Scientist: What surface does this nanobody cover, and what are the sequences?

Colleague: It covers a mostly helical face of ATP synthase subunit delta from Eubacteriales, where a nonpolar patch adjoins several acidic side chains. All structures and binding outcomes here are computed, not measured.

Target: MSQISHNYAHVLYELHVSKEAITFTTEVLSLNPILLDVLKNPTIPCTQKYNVIDRIFPKELQNFLKVLCFHHSAALLPEILDDYISYSHEQEGILDAVLTYTIKPDPTTTNRIKEALKTKYQKQDVNLTMQEDPALLGGFLINADGQELDYSMRGRLKQLQQKLTWR

Starting nanobody: QVQLQESGGGLVQAGGSLRLSCAASRSLSSFKAMNWYRQPPGMQRELVATIYRGGLTLYADSVKGRFTISRDRARNTVYLQMNSLKPEDTGVYYCNARVSPSRYSGEEHYWGQGTQVTVSS

In silico complex, binder last:
């Protein structure tokens, strides 16, 4: 399943579809869950599905969506769109990172974190998702590239507890 | 390692409602998708609902219109709101997190311990 979605996502990326068309398609599916139900329903003839696609979705994506329906793969569409975003970021040198904090850092600190991540991972840009977690007890935690970089007070206390057991 | 902890199961009369919670030990943004599965007595485990990182959702046909998957990213928690419960909804409900693979591995799954839901007639 994930390999098939990866393959479709690669094809979608090679079609050079605008980011606006991807965003619109994702939003339309989110706001209208019945659309995906229609596209994936095997009892609905493809010609009817194609009419829905032609009226609702961006022209850039219409043929791709019709191919999914023809191959009975429309149920994969949410995963394909997520894989497309991940793949496009990889190809464009964009690091996806999550910054977790107790107190939201100011823009200057946020920019320093982004620049450090760009340097550490040798990336062109950073897409930084911000979230609050009071349980960190101060500092911040970064998830990027499958790694967790823990600069929180909670993490420091945990490291001290571990060190107390090695003697 | 990712730890998932379900809660909110219990005994409920047919037509009633329950809300299941799944607290994750890691940011929900680090997962490709969060799922609820259920295993009815004597049957195979089946997918109930999915929420993808981008916010899109999928539901099994048997629960569509009655169940709602949602998330609170600030609390690293995923919910399953179960309305209009039926005896056939009885089973152990499992939270599942899908992690995008590294360059060379397939998808990884993390599972909770499960929470029992029992719907009496």

Numbering is sequential along each chain, not an antibody scheme. Mutations are always in the binder, and each mutant is compared with the parent sequence, the best design so far.

Scientist: What is your estimate of how Arg53 to His affects binding?

Colleague: It weakens it greatly, by this estimate. Arg53, in CDR2, forms a salt bridge with target Asp82 and a hydrogen bond to target Ser86. Shorter and mostly neutral, histidine probably cannot replace these, and no reliable pose emerges.

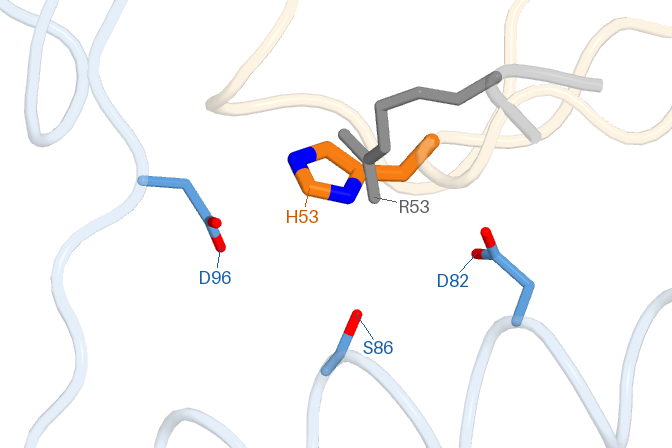
Arg53 to His near target Asp82 and Ser86, with the old side chain gray, the new orange and target residues blue. Throughout, dashed lines are the polar contacts of just the one model drawn; only those that persist from model to model count as bonds in the text.

Scientist: Is the Glu107 to Asp mutant a stronger binder?

Colleague: No, it is predicted to be weaker. Glu107, in CDR3, sits near the like charge of target Glu79. Aspartate keeps that charge on a shorter arm. Its pose is uncertain, and the contacts don't explain the loss.

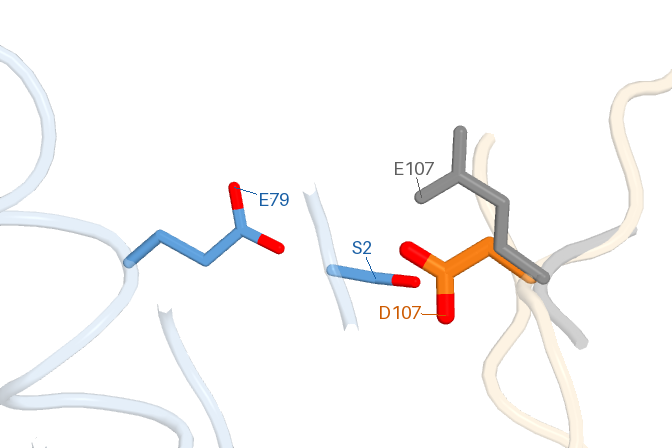
Glu107 to Asp, overlaid on the parent pose near target Ser2 and Glu79.

Scientist: Does Leu58 to Val bind more tightly?

Colleague: No, less tightly in the prediction. Leu58, in CDR2, rests against target Leu36 and Pro78. The mutant has no dependable placement, but valine may be too short to reach that nonpolar patch.

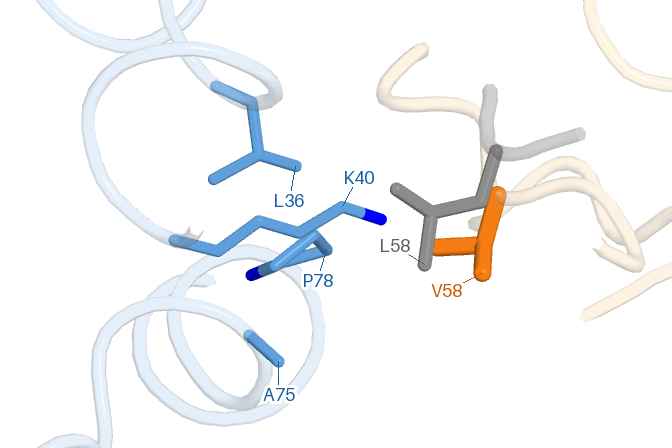
Leu58 to Val beside target Leu36 and Pro78.

Scientist: Would you call Arg98 to Leu stronger or weaker?

Colleague: Weaker, as modelled, with an unresolved pose. Arg98, in CDR3, forms a salt bridge with target Glu79, and uncharged leucine presumably leaves that acid short of a partner.

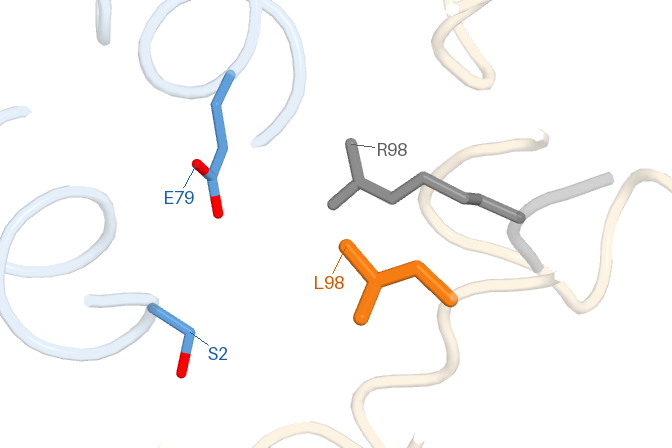
Arg98 to Leu near target Ser2 and Glu79.

Scientist: Does Arg98 to Asn damage binding?

Colleague: It does; predicted binding suffers badly, and the pose is again unclear. Asparagine is polar, but lacks the charge and reach that arginine offers target Glu79. Polarity alone seems insufficient.

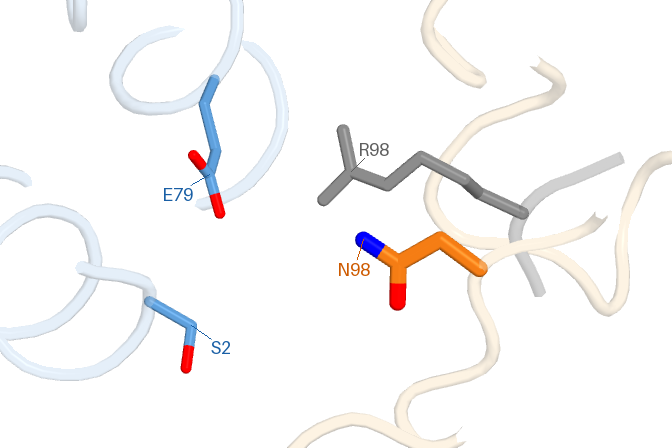
Arg98 to Asn near target Ser2 and Glu79.

Scientist: How do you estimate Arg26 to Lys together with Glu107 to Met?

Colleague: They weaken binding sharply, by this estimate. Arg26, in CDR1, only grazes target Asn143, and lysine keeps its charge. Methionine removes a possible repulsion from target Glu79. Yet no credible pose appears, and neither mutation can be singled out.

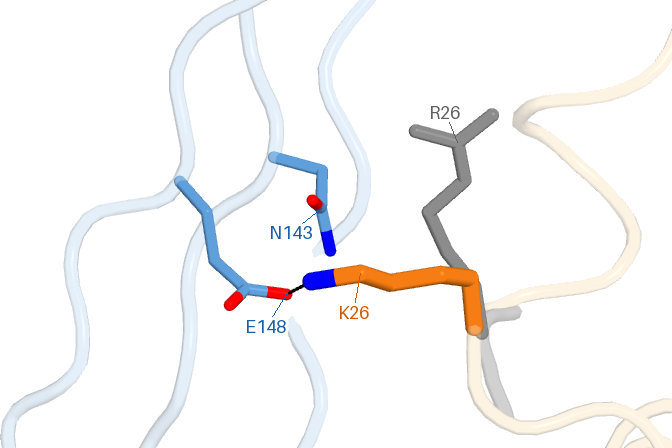
Arg26 to Lys near target Asn143 and Glu148.

Scientist: Is Tyr52 to Phe a stronger binder than the parent sequence?

Colleague: No, far weaker in the prediction, with no settled pose. Tyr52, in CDR2, lies against target Pro78 and Glu79. Phenylalanine lacks only the hydroxyl. A polar group may suit this acidic edge, though no hydrogen bond in the parent supports that idea.

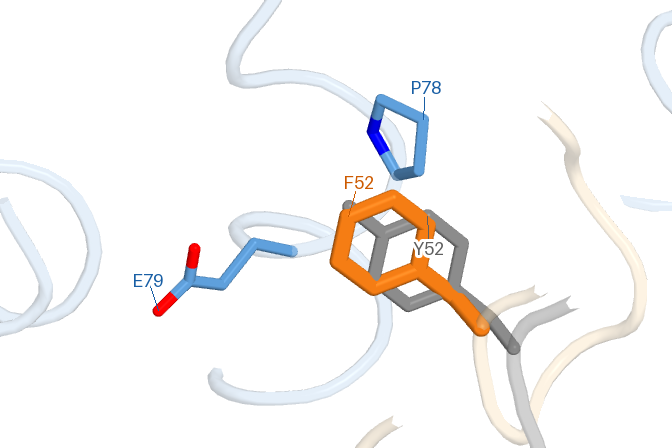
Tyr52 to Phe beside target Pro78 and Glu79.

Scientist: Does Arg53 to Asn bind more tightly?

Colleague: No, it is expected to bind much less tightly, and cannot be placed reliably. Like histidine, asparagine can form hydrogen bonds, so target Asp82 appears to need a long, positive partner.

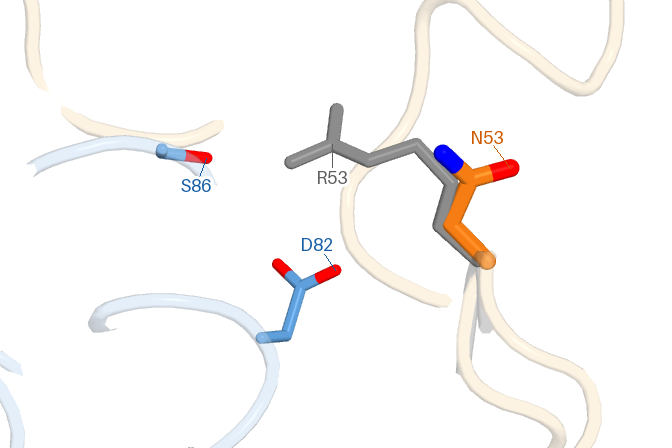
Arg53 to Asn, overlaid on the parent pose near target Asp82 and Ser86.

Scientist: With Leu56 to Val and Leu58 to Arg, is the result stronger or weaker?

Colleague: Much weaker, as computed. These CDR2 leucines cover target Thr26, Leu29, Ser30, Leu36 and Pro78. The pose is doubtful, but shortening one and charging the other could both spoil that largely nonpolar fit.

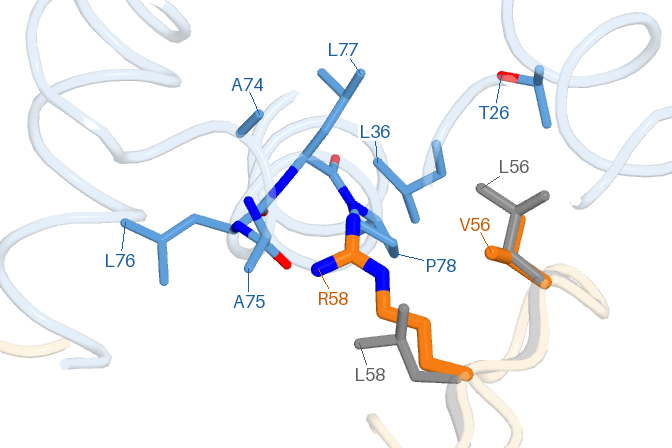
Leu56 to Val and Leu58 to Arg, overlaid on the parent pose near target Thr26, Leu36 and Pro78.

Scientist: Does Arg26 to Tyr harm binding?

Colleague: It does; modelled binding falls steeply, with no trustworthy pose. An aromatic ring replaces a flexible positive chain, but arginine's faint contact with target Asn143 doesn't explain so large an effect.

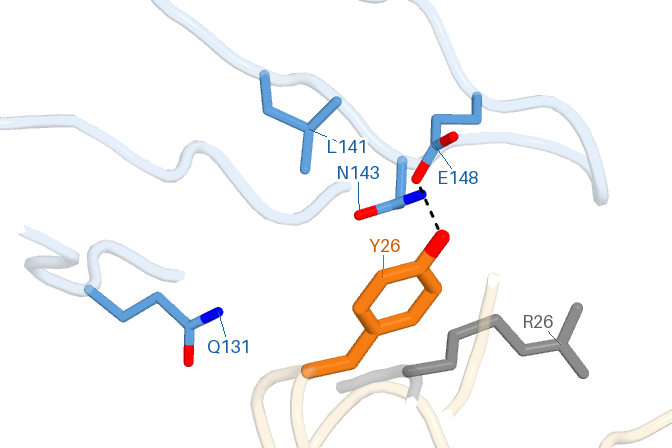
Arg26 to Tyr near target Gln131, Asn143 and Glu148.

Scientist: What is your estimate for Tyr52 to Phe plus Leu56 to Gly?

Colleague: They weaken predicted binding greatly and leave the pose undetermined. Glycine removes the side chain covering target Thr26, Leu29, Ser30 and Pro78. But Phe52 alone is already very costly, so glycine's share is unknown.

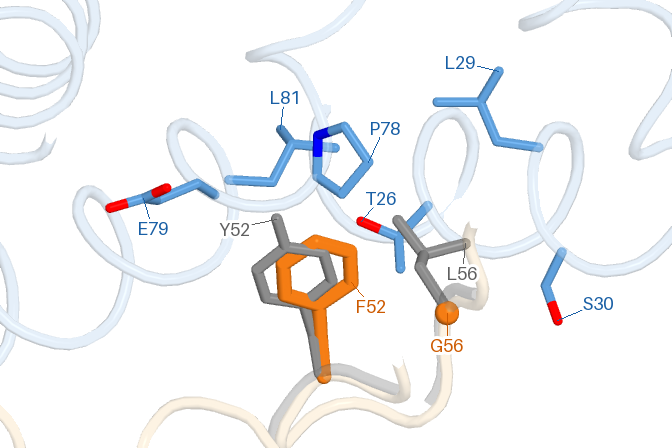
Tyr52 to Phe and Leu56 to Gly, overlaid on the parent pose near target Leu29, Pro78 and Glu79.

Scientist: Is the mutant with Lys32 to Val and Arg98 to Leu stronger?

Colleague: No, it is computed to be weaker, without a firm pose. Lys32, in CDR1, forms salt bridges with target Glu79 and Asp83, so Glu79 loses both positive partners. Leu98 is unfavorable alone, which leaves valine's effect unclear.

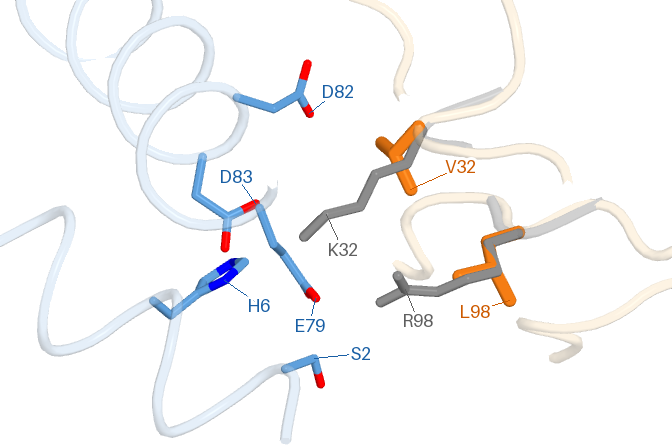
Lys32 to Val and Arg98 to Leu, overlaid on the parent pose near target Glu79 and Asp83.

Scientist: Does Arg98 to Pro bind more tightly?

Colleague: No, far less tightly in the model, and its placement is uncertain. Proline cannot form the salt bridge to target Glu79, and may also distort the base of CDR3.

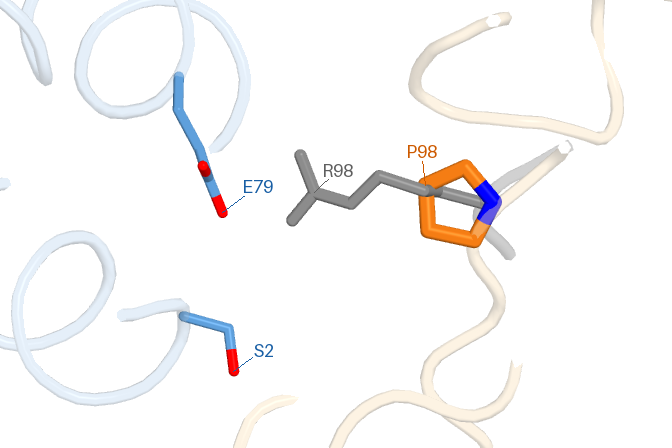
Arg98 to Pro, overlaid on the parent pose near target Ser2 and Glu79.

Scientist: Would Lys32 to Asn with Leu58 to Ile be stronger or weaker?

Colleague: Much weaker, by prediction, with no convincing pose. Asparagine drops the charge facing target Glu79 and Asp83, while isoleucine changes the shape against target Leu36 and Pro78. Either could be responsible.

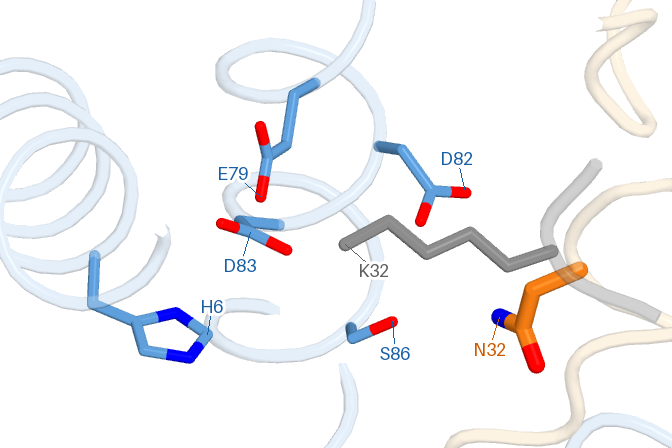
Lys32 to Asn near target Glu79, Asp82 and Asp83.

Scientist: Does Gly54 to Leu damage binding?

Colleague: It doesn't; predicted binding improves greatly. Gly54, in CDR2, hardly reaches target Asp82. Leucine nestles against target Thr26, Leu81, Asp82 and Ile85, probably burying nonpolar surface that glycine leaves open.

The pose shifts, and binder Arg103 gains a salt bridge to target Glu90. Binder Tyr52 loses contact with target Glu79, Leu58 with target Pro78, and Arg53 its hydrogen bond to target Ser86. This mutant becomes the parent sequence.

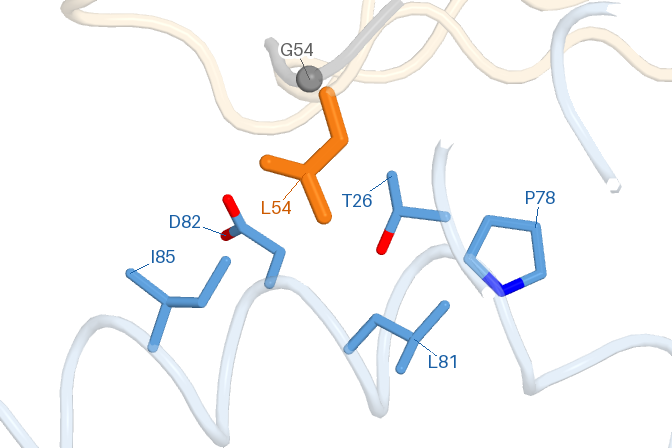
Gly54 to Leu among target Thr26, Leu81, Asp82 and Ile85.

Scientist: How do you estimate Tyr52 to Trp together with Arg103 to Tyr?

Colleague: They strengthen binding, by this estimate. The larger Trp52 keeps contact with target Pro78 and regains target Glu79. In CDR3, Tyr103 gives up the salt bridge to target Glu90 but lies against target His6, His10, Asp83, Ser86 and Tyr87, hydrogen bonding to both histidines.

Elsewhere, binder Ser27 and Asn76 gain hydrogen bonds to target Gln131, and binder Tyr104 meets target Glu90. Arg53 loses its packing against target Asp82 but keeps the salt bridge. Broader aromatic contact plausibly helps, though neither mutation is tested alone. Both join Leu54 in the parent sequence.

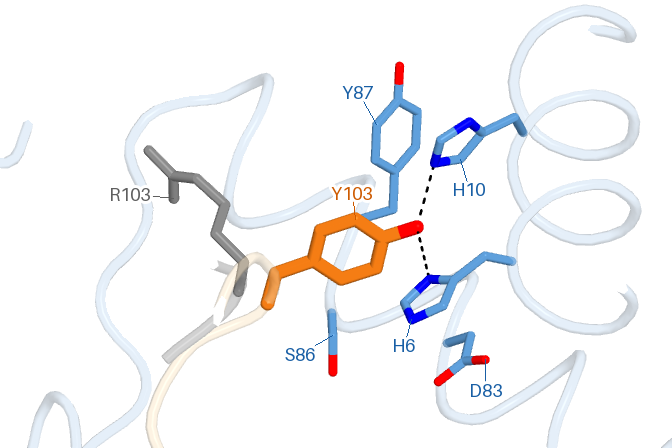
Arg103 to Tyr near target His6, His10 and Tyr87, with the old binder overlaid on the new pose.

Scientist: Is Ser100 to Arg a stronger binder?

Colleague: No, it is predicted to be weaker. Ser100, in CDR3, has no lasting target contact, whereas arginine forms a salt bridge with target Asp83. That doesn't explain the loss, although binder Lys32 already pairs with that acid, so another charge may add little.

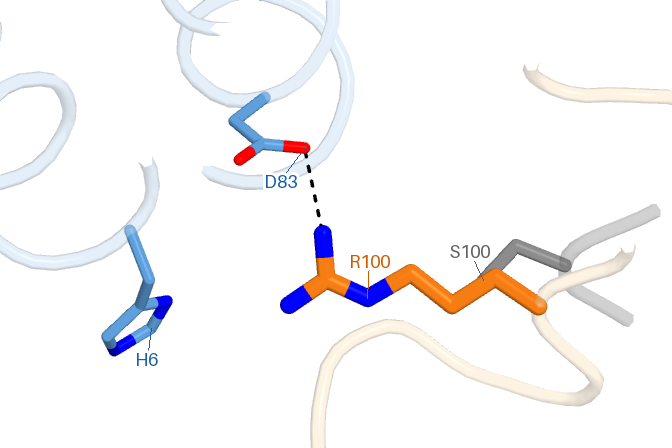
Ser100 to Arg near target His6 and Asp83.

Scientist: Does Arg98 to Gly with Pro101 to Ala bind more tightly?

Colleague: No, less tightly, as modelled. Glycine loses the salt bridge to target Glu79, and alanine loses proline's light touch on target Asp145 and Gly146. Binder Tyr103 gains a hydrogen bond to the backbone of target His6, apparently too little compensation. The missing charge fits the other Arg98 mutants, but both changes might also loosen CDR3.

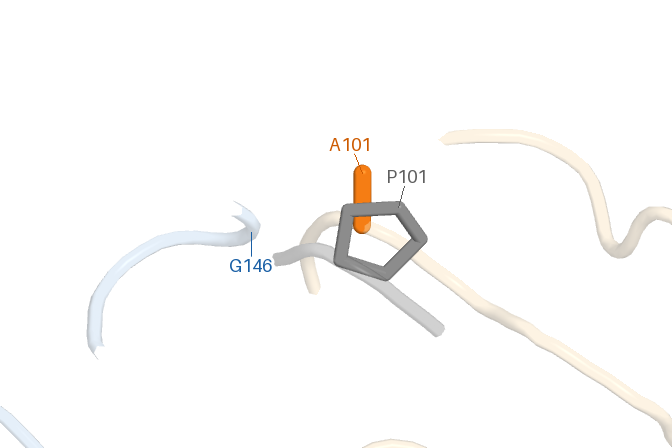
Pro101 to Ala near target Gly146.

Scientist: Which design is best overall?

Colleague: The one carrying Gly54 to Leu, Tyr52 to Trp and Arg103 to Tyr. It is predicted to bind far better than the start, with a confidently modelled interface.

Final nanobody: QVQLQESGGGLVQAGGSLRLSCAASRSLSSFKAMNWYRQPPGMQRELVATIWRLGLTLYADSVKGRFTISRDRARNTVYLQMNSLKPEDTGVYYCNARVSPSYYSGEEHYWGQGTQVTVSS

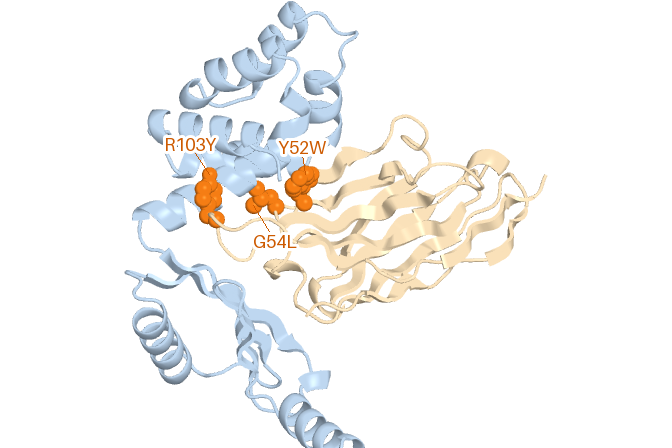
The final complex, with the target pale blue, the binder pale orange and side chains that differ from the start as orange spheres.

Scientist: What does this target want from a binder?

Colleague: The predictions favor long positive side chains facing the target's acids: Arg53 for Asp82, Arg98 for Glu79 and, on less direct evidence, Lys32 for Glu79 and Asp83. They favor leucines at binder positions 54, 56 and 58 over the nonpolar patch, with the clearest gain at 54. They also favor Trp52 and Tyr103 together, aromatic rings with polar groups, against target Pro78 and Glu79 and target His6 and His10 respectively.

They argue against removing those positive charges, shrinking the leucines, putting phenylalanine at 52 or adding arginine at 100. Binder Arg26 and Glu107 also seem best kept, although their contacts don't show why.